A phenylalanine sits on a helix of this target, within reach of two neighbouring leucines in the binder's first loop. Beyond it the site changes character: acidic and basic residues crowd the end of the helix, and a nearby strand offers its backbone to the binder's third loop. The target is the ribosomal processing cysteine protease Prp from a Spirochaetales bacterium, and the binder is a nanobody. Every structure and every verdict here is computed; nobody has measured whether these designs bind.

Target sequence: MQGYRVIRVRASLAGNGCLQALEATGHAFRVASGYSPVCAAVTAFLRTAGELLGAEKELEVRVSAPEEGSFAMRVGEVPSHRVCRIQGITDFLLFGIQRLAEDAPEEVSFIFKEGE
Starting nanobody, the first template: QVQLQESGGGLVQAGGSLRLSCAASGHTLLIYATGWFRQAPGKEREFVGAIKKRTGSTSYADSVKDRFTISRDNAKNTVYLEMNNLKPEDTAVYYCAATFDTTSELTDPDDAQYWGQGTQVTVSS

Here is the predicted structure of the unmutated complex.
Amino acid sequence: MQGYRVIRVRASLAGNGCLQALEATGHAFRVASGYSPVCAAVTAFLRTAGELLGAEKELEVRVSAPEEGSFAMRVGEVPSHRVCRIQGITDFLLFGIQRLAEDAPEEVSFIFKEGE
Amino acid sequence: QVQLQESGGGLVQAGGSLRLSCAASGHTLLIYATGWFRQAPGKEREFVGAIKKRTGSTSYADSVKDRFTISRDNAKNTVYLEMNNLKPEDTAVYYCAATFDTTSELTDPDDAQYWGQGTQVTVSS
């Protein structure tokens, strides 16, 4: 998998600023070539956000990782009383990944799509 | 999700100066770059210059490079365009634009995800 040098993260927000969807590709551990610190950081952000959002009992969250180096998450409607919390998780996740992409553009790209 | 508000446009004599402001509100944390475009009557919207929010790195169109300066005040979520030695050909509506995408240099109007309403700058001879 030597061709996975750029992790592509694509995200969209709902109108209230809560995460609506996120897709990431190209993030994989390379045992033979050693660890990528940037890849490990992206993975930590994605897994942590997925676990936090999935722990919200009033929130429908679909997470899939159909193969190594792929991650997708979709977040359903957020109840009004939970919006501030989900906004906080969203901001931490997306700003964290955007900062990695800015600091290591040869390893991560961040693309934002308008939500529905 | 992000609202951009330009101000500072007006009528100015050739050789004069103007300072435009672009105030951002809403989800401003994710803004990666903010920039200025302009559109003269009957022409396409063209790049003027841009600034990256975190690094402060700037870029300019060749036609304005030595006359225009972009700066920012992150505490106020505001980006400025200082225009000096204005020429009649600088007459246009000036638009503020922003993007969250780190793959964008914000030099093409299609790179912009958010736009302001525009402010008219008129340079008389």

Numbering runs sequentially along each chain. The phenylalanine is target F95. Binder L29 and L30 in CDR1 pack on it, and R54 in CDR2 forms salt bridges with target E102 and D103. In CDR3, F100, D101, T102 and Q113 line up along the target strand from F110 to F112. Each candidate below makes one change to the current template, and the template moves on only when a candidate is predicted to beat it.

### Candidate 1: T102M

Problem: Binder T102 sits in CDR3 beside the target strand. Classify the effect of T102M on predicted interface affinity: enhancing, neutral, or detrimental?

Solution: Strongly detrimental, by prediction. T102 packs on target A101, and both its backbone and its side chain hydrogen-bond to the backbone of F110. The model finds no reliable placement for M102, so its new contacts can't be read. Methionine is longer than threonine, and that extra length is a likely problem. The template stays.

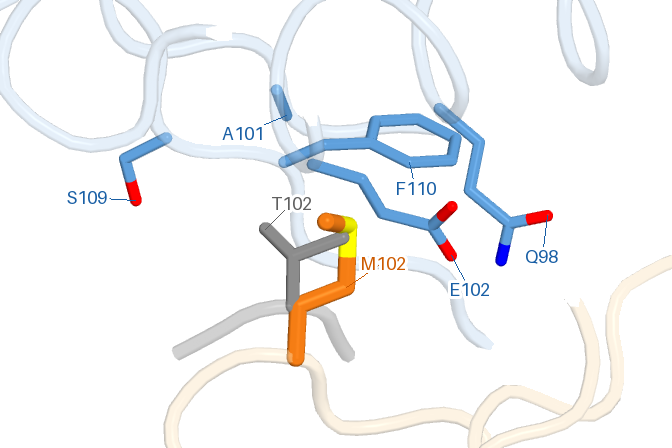
Close-up of T102M, with the old side chain in gray, the new one in orange and target residues, including A101 and F110, in blue. The close-ups each come from a single predicted structure, whose polar contacts are dashed; only those that persist from model to model count as bonds in the text.

### Candidate 2: F100M

Problem: Binder F100 is the CDR3 residue that touches both target Q98 and F112. Describe the change in predicted affinity resulting from F100M.

Solution: Predicted affinity holds about steady. F100 gives a backbone hydrogen bond to Q98 and packs on F112, and M100 does both. Methionine is also large and hydrophobic, which probably explains the tie. A tie doesn't displace the template, so F100 remains.

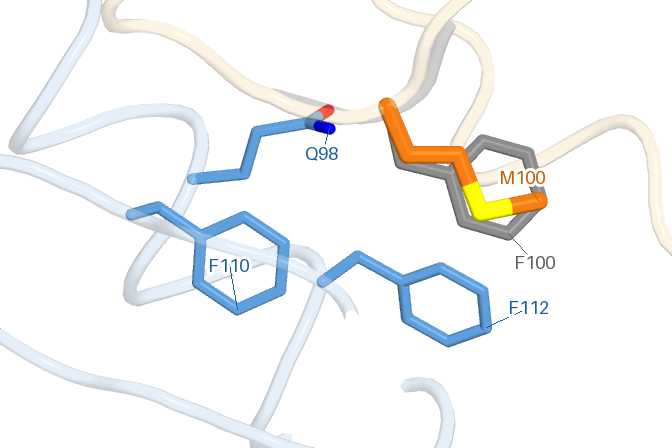
Close-up of F100M beside target Q98, F110 and F112.

### Candidate 3: T102R

Problem: Back at binder T102, still threonine in the template, the change is now to a long, positively charged side chain. Does the T102R variant bind the target less or more avidly than the template, as modelled?

Solution: Far less avidly, the model predicts. Threonine's packing on target A101 and its hydrogen bonds to F110 have no dependable replacement, because R102 has no trustworthy modelled position. Arginine is much larger than threonine, so size is again a plausible cause. The template is unchanged.

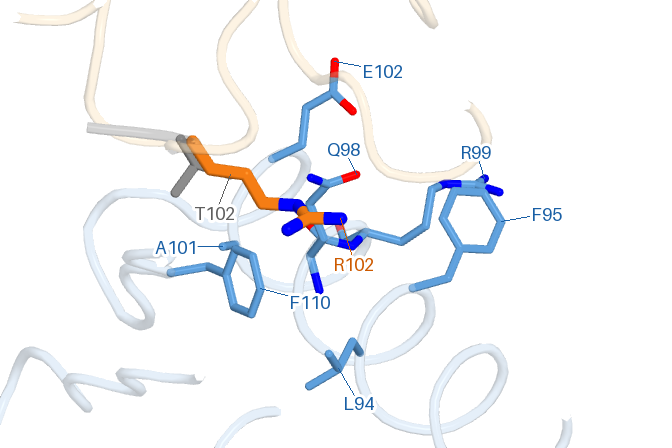
T102R laid onto the earlier design's pose, near target R99, A101, E102 and F110.

### Candidate 4: D101L

Problem: Binder D101 neighbours T102 in CDR3. Say what D101L is predicted to do to the interaction with the target.

Solution: It is expected to loosen it. D101 packs on target I111, and its side chain hydrogen-bonds to the backbone of F112. Leucine's side chain can't form hydrogen bonds, which probably accounts for some of the loss, though the model is unsure where L101 lies. D101 stays in the template.

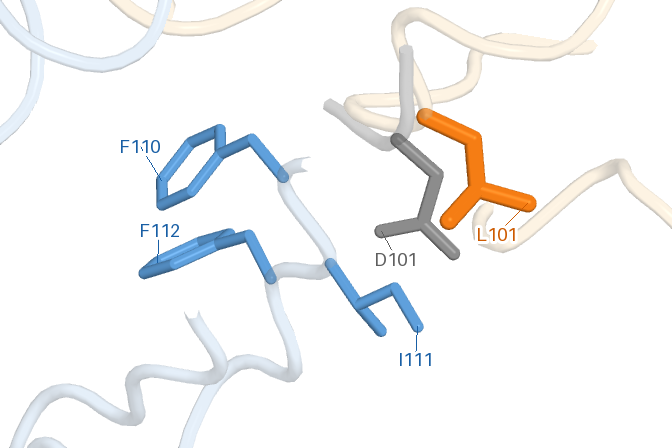
Close-up of D101L beside target F110, I111 and F112.

### Candidate 5: R54Q

Problem: Binder R54, in CDR2, lies among charged target residues. True or false: relative to the template, R54Q is predicted to favor binding.

Solution: False; it is predicted to disfavor binding. R54 forms salt bridges with target E102 and D103, although it also sits near the like-charged R99. Q54 still packs on R99 and E102 but, being neutral, makes no salt bridge. That lost attraction seems to outweigh any relief from R99's repulsion. R54 is kept.

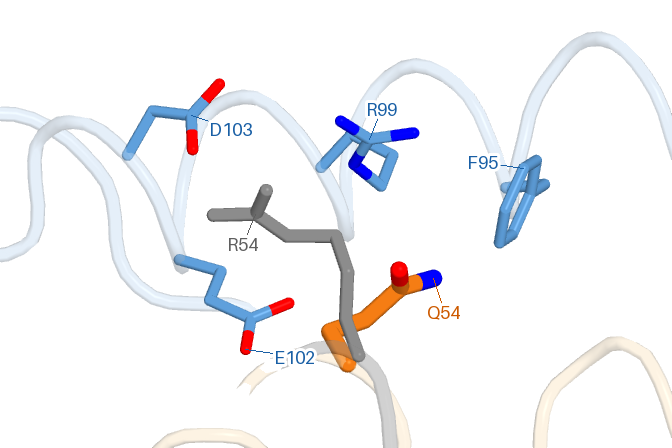
Close-up of R54Q among target F95, R99, E102 and D103.

### Candidate 6: T102E

Problem: Binder T102 now gives way to an acidic side chain. Does T102E leave the predicted binding intact?

Solution: No, the model expects it to impair binding severely. The threonine's contacts with target A101 and F110 are again the ones at stake, and E102 of the binder can't be placed with confidence. Like methionine and arginine, glutamate is longer than threonine, so a limit on size would fit all three results. The template holds.

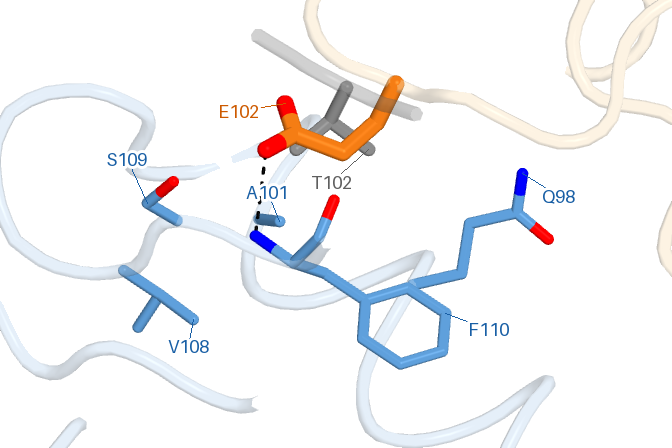
Close-up of T102E beside target Q98, A101, V108, S109 and F110.

### Candidate 7: D101S

Problem: Binder D101 is changed again, this time to a small, uncharged, polar residue. Classify the effect of D101S on predicted interface affinity: enhancing, neutral, or detrimental?

Solution: Enhancing, by prediction. S101 keeps both of aspartate's contacts, packing on target I111 and hydrogen-bonding through its side chain to the backbone of F112. Neighbouring binder T103 now packs on I111 as well. Serine probably succeeds where leucine did not because it can still hydrogen-bond. D101S is carried forward, and the template now has S101.

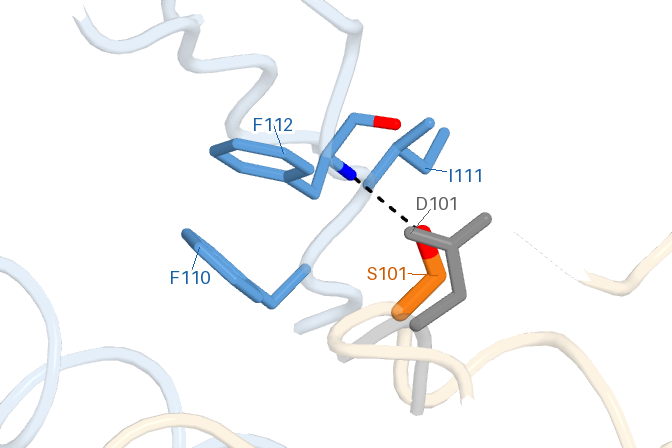
Close-up of D101S beside target F110, I111 and F112.

### Candidate 8: L29R

Problem: Binder L29, in CDR1, packs on target D91 and F95. Describe the change in predicted affinity resulting from L29R.

Solution: Predicted affinity falls. R29 gains a salt bridge with the acidic D91 but no longer packs on F95. The new charge pairing apparently doesn't repay the lost hydrophobic contact. The template keeps L29.

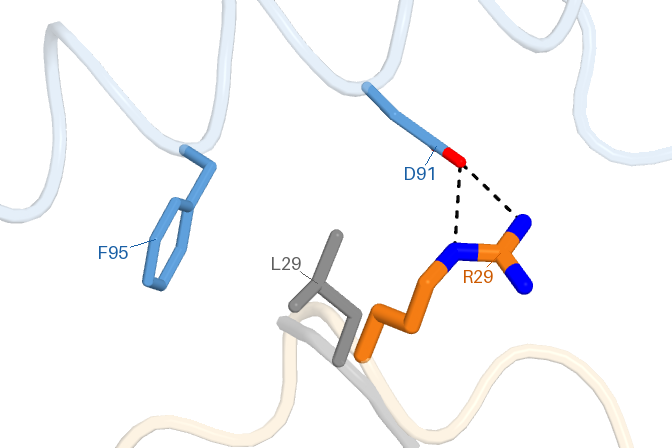
Close-up of L29R beside target D91 and F95.

### Candidate 9: I31L

Problem: Binder I31, also in CDR1, makes only a marginal contact with target Q98. Does the I31L variant bind less or more avidly than the template, as modelled?

Solution: Much less avidly, the model predicts. So large a drop is surprising for a swap between two hydrophobic residues of equal size at a position with so little contact. L31 has no confident placement, and the contacts don't explain the result. I31 remains.

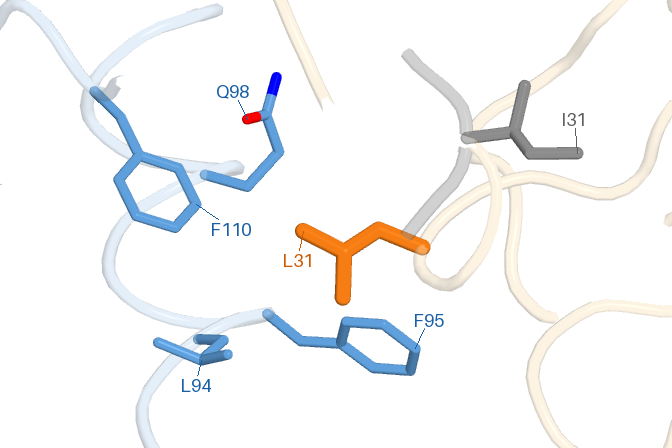
Close-up of I31L near target L94, F95, Q98 and F110.

### Candidate 10: T102V

Problem: Valine has nearly the same size as threonine but lacks its hydroxyl. Say what T102V is predicted to do to the interaction with the target.

Solution: Nothing notable; the interaction is expected to hold. V102 loses the side-chain hydrogen bond to the backbone of target F110, but keeps the backbone-to-backbone one. It still packs on A101 and F110, and adds Q98. The added packing may offset the lost bond. With no predicted gain, T102 stays.

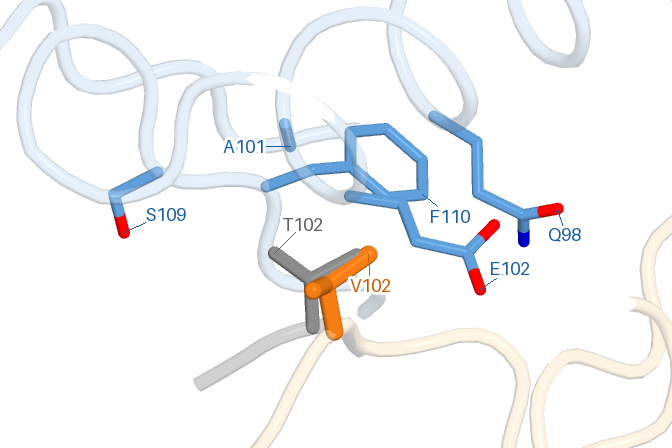
Close-up of T102V beside target Q98, A101, E102, S109 and F110.

### Candidate 11: R54Y

Problem: Binder R54 is now exchanged for an aromatic residue. True or false: relative to the template, R54Y is predicted to favor binding.

Solution: False; it is predicted to disfavor binding by a wide margin. Y54 packs on target F95, but the salt bridges with E102 and D103 are gone. Elsewhere, binder Y32 gains Q98 and T55 gains E102, while H27 loses G17. As with glutamine, the missing positive charge is the likeliest cause. R54 is retained.

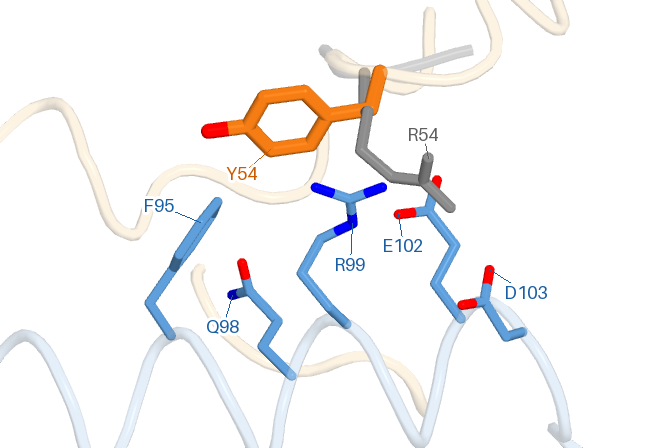
Close-up of R54Y among target F95, Q98, R99, E102 and D103.

### Candidate 12: L30I

Problem: Binder L30 packs on target L94 and F95, and its backbone hydrogen-bonds to Q98. Does L30I leave the predicted binding intact?

Solution: No, it is predicted to impair binding. Yet I30 makes every one of those contacts, so the contacts don't explain the drop. The two side chains differ only in where they branch, and a subtle difference in fit is possible. L30 stays in the template.

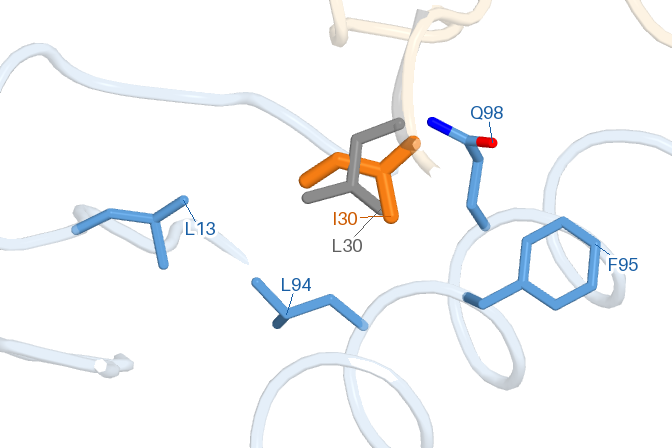
Close-up of L30I beside target L13, L94, F95 and Q98.

### Candidate 13: L29F

Problem: Binder L29 is changed to a larger, aromatic hydrophobe. Classify the effect of L29F on predicted interface affinity: enhancing, neutral, or detrimental?

Solution: Detrimental, by prediction. F29 still packs on target D91 and F95, but binder H27 loses its contact with G17. Phenylalanine's extra bulk may disturb this part of CDR1. L29 is kept.

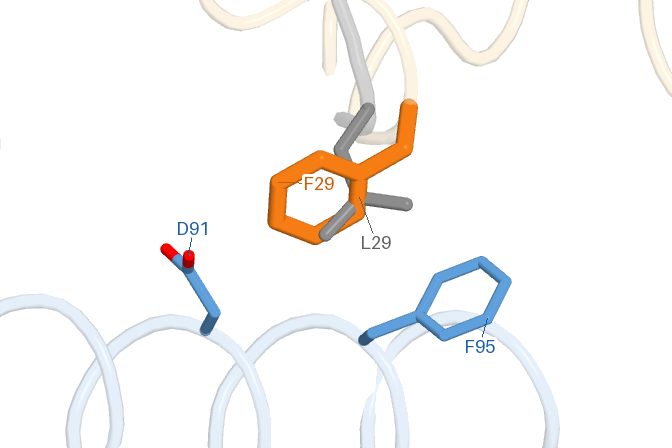
Close-up of L29F beside target D91 and F95.

### Candidate 14: T102W

Problem: Binder T102 meets the largest side chain of all. Describe the change in predicted affinity resulting from T102W.

Solution: Predicted affinity falls sharply. The model can't place W102 reliably, so threonine's contacts with target A101 and F110 have no clear successor. Tryptophan's bulk is the probable obstacle, in line with the other oversized residues tried here. The template is unchanged.

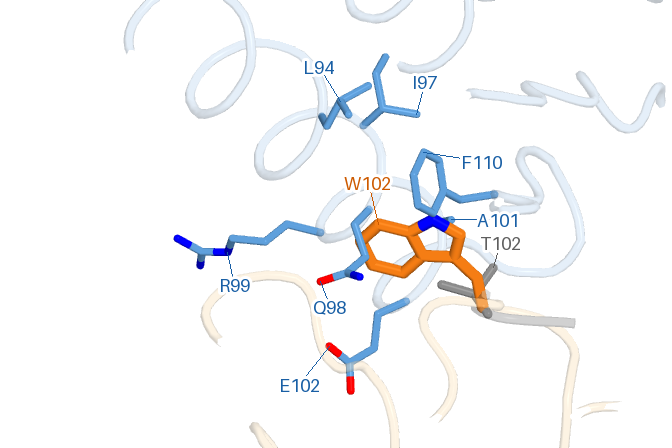
T102W laid onto the earlier design's pose, near target Q98, R99, A101, E102 and F110.

### Candidate 15: Q113N

Problem: Binder Q113, late in CDR3, packs on target F112 and hydrogen-bonds through its side chain to that residue's backbone. Does the Q113N variant bind less or more avidly than the template, as modelled?

Solution: More avidly, the model predicts. N113 carries the same amide group on a shorter side chain and keeps both contacts. Next to it, binder Y114 now packs on F112 too, which may account for the gain. Q113N is carried forward, so the template now has S101 and N113.

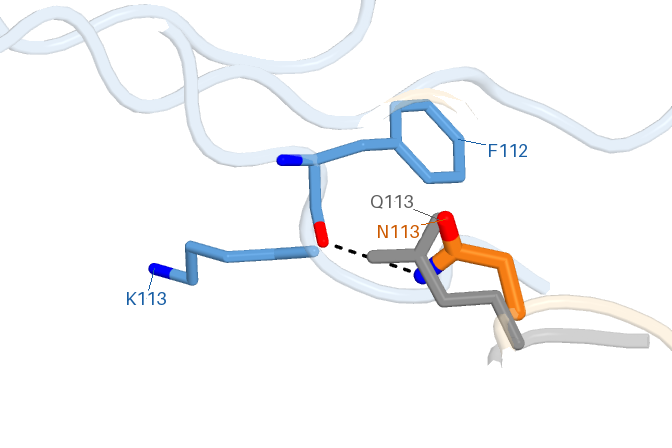
Close-up of Q113N beside target F112 and K113.

### Candidate 16: L30Y

Problem: Binder L30 is changed to a large aromatic residue with a hydroxyl. Say what L30Y is predicted to do to the interaction with the target.

Solution: It is expected to loosen it, despite a longer list of contacts. Y30 keeps L94, F95 and the backbone hydrogen bond to Q98, then adds packing on L13 and D91 and hydrogen bonds to D91. Binder Y114 also gains target E114. The contacts don't explain the loss; they show only that more of them need not mean a better prediction. L30 stays.

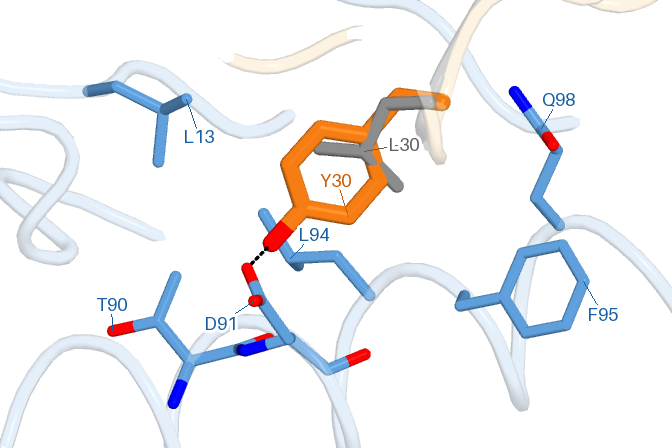
Close-up of L30Y among target L13, T90, D91, L94, F95 and Q98.

### The design that results

The overall best is the starting nanobody with D101S + Q113N, predicted to be far better than the start.

Final nanobody: QVQLQESGGGLVQAGGSLRLSCAASGHTLLIYATGWFRQAPGKEREFVGAIKKRTGSTSYADSVKDRFTISRDNAKNTVYLEMNNLKPEDTAVYYCAATFSTTSELTDPDDANYWGQGTQVTVSS

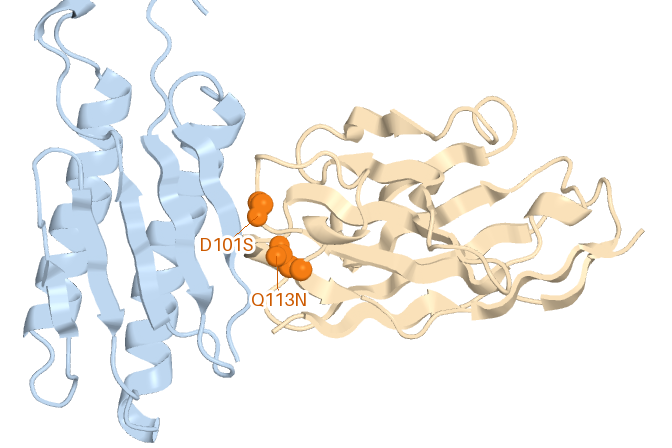
The whole final complex, with the target in pale blue, the binder in pale orange and the changed side chains, S101 and N113, as orange spheres.

### What this target wants from a binder

The predictions favor a CDR3 that lies along the target strand from F110 to F112 with compact side chains. Position 102 wants something the size of threonine or valine; its hydroxyl seems dispensable, but all four larger residues fare far worse. Position 101 favors a small polar residue that hydrogen-bonds to the backbone of F112, with serine ahead of aspartate and leucine behind both. Position 113 favors a short amide, asparagine over glutamine. Position 100 accepts either phenylalanine or methionine against F112.

In CDR2, position 54 should keep its positive charge to face E102 and D103, since both uncharged replacements lose ground. In CDR1, leucine is the best residue tried at 29 and 30, against F95 and its surroundings. Avoid trading that packing for a salt bridge with D91, and don't assume that a bigger side chain or extra contacts will help. Isoleucine at 31 is also best left alone, though the reason is unclear.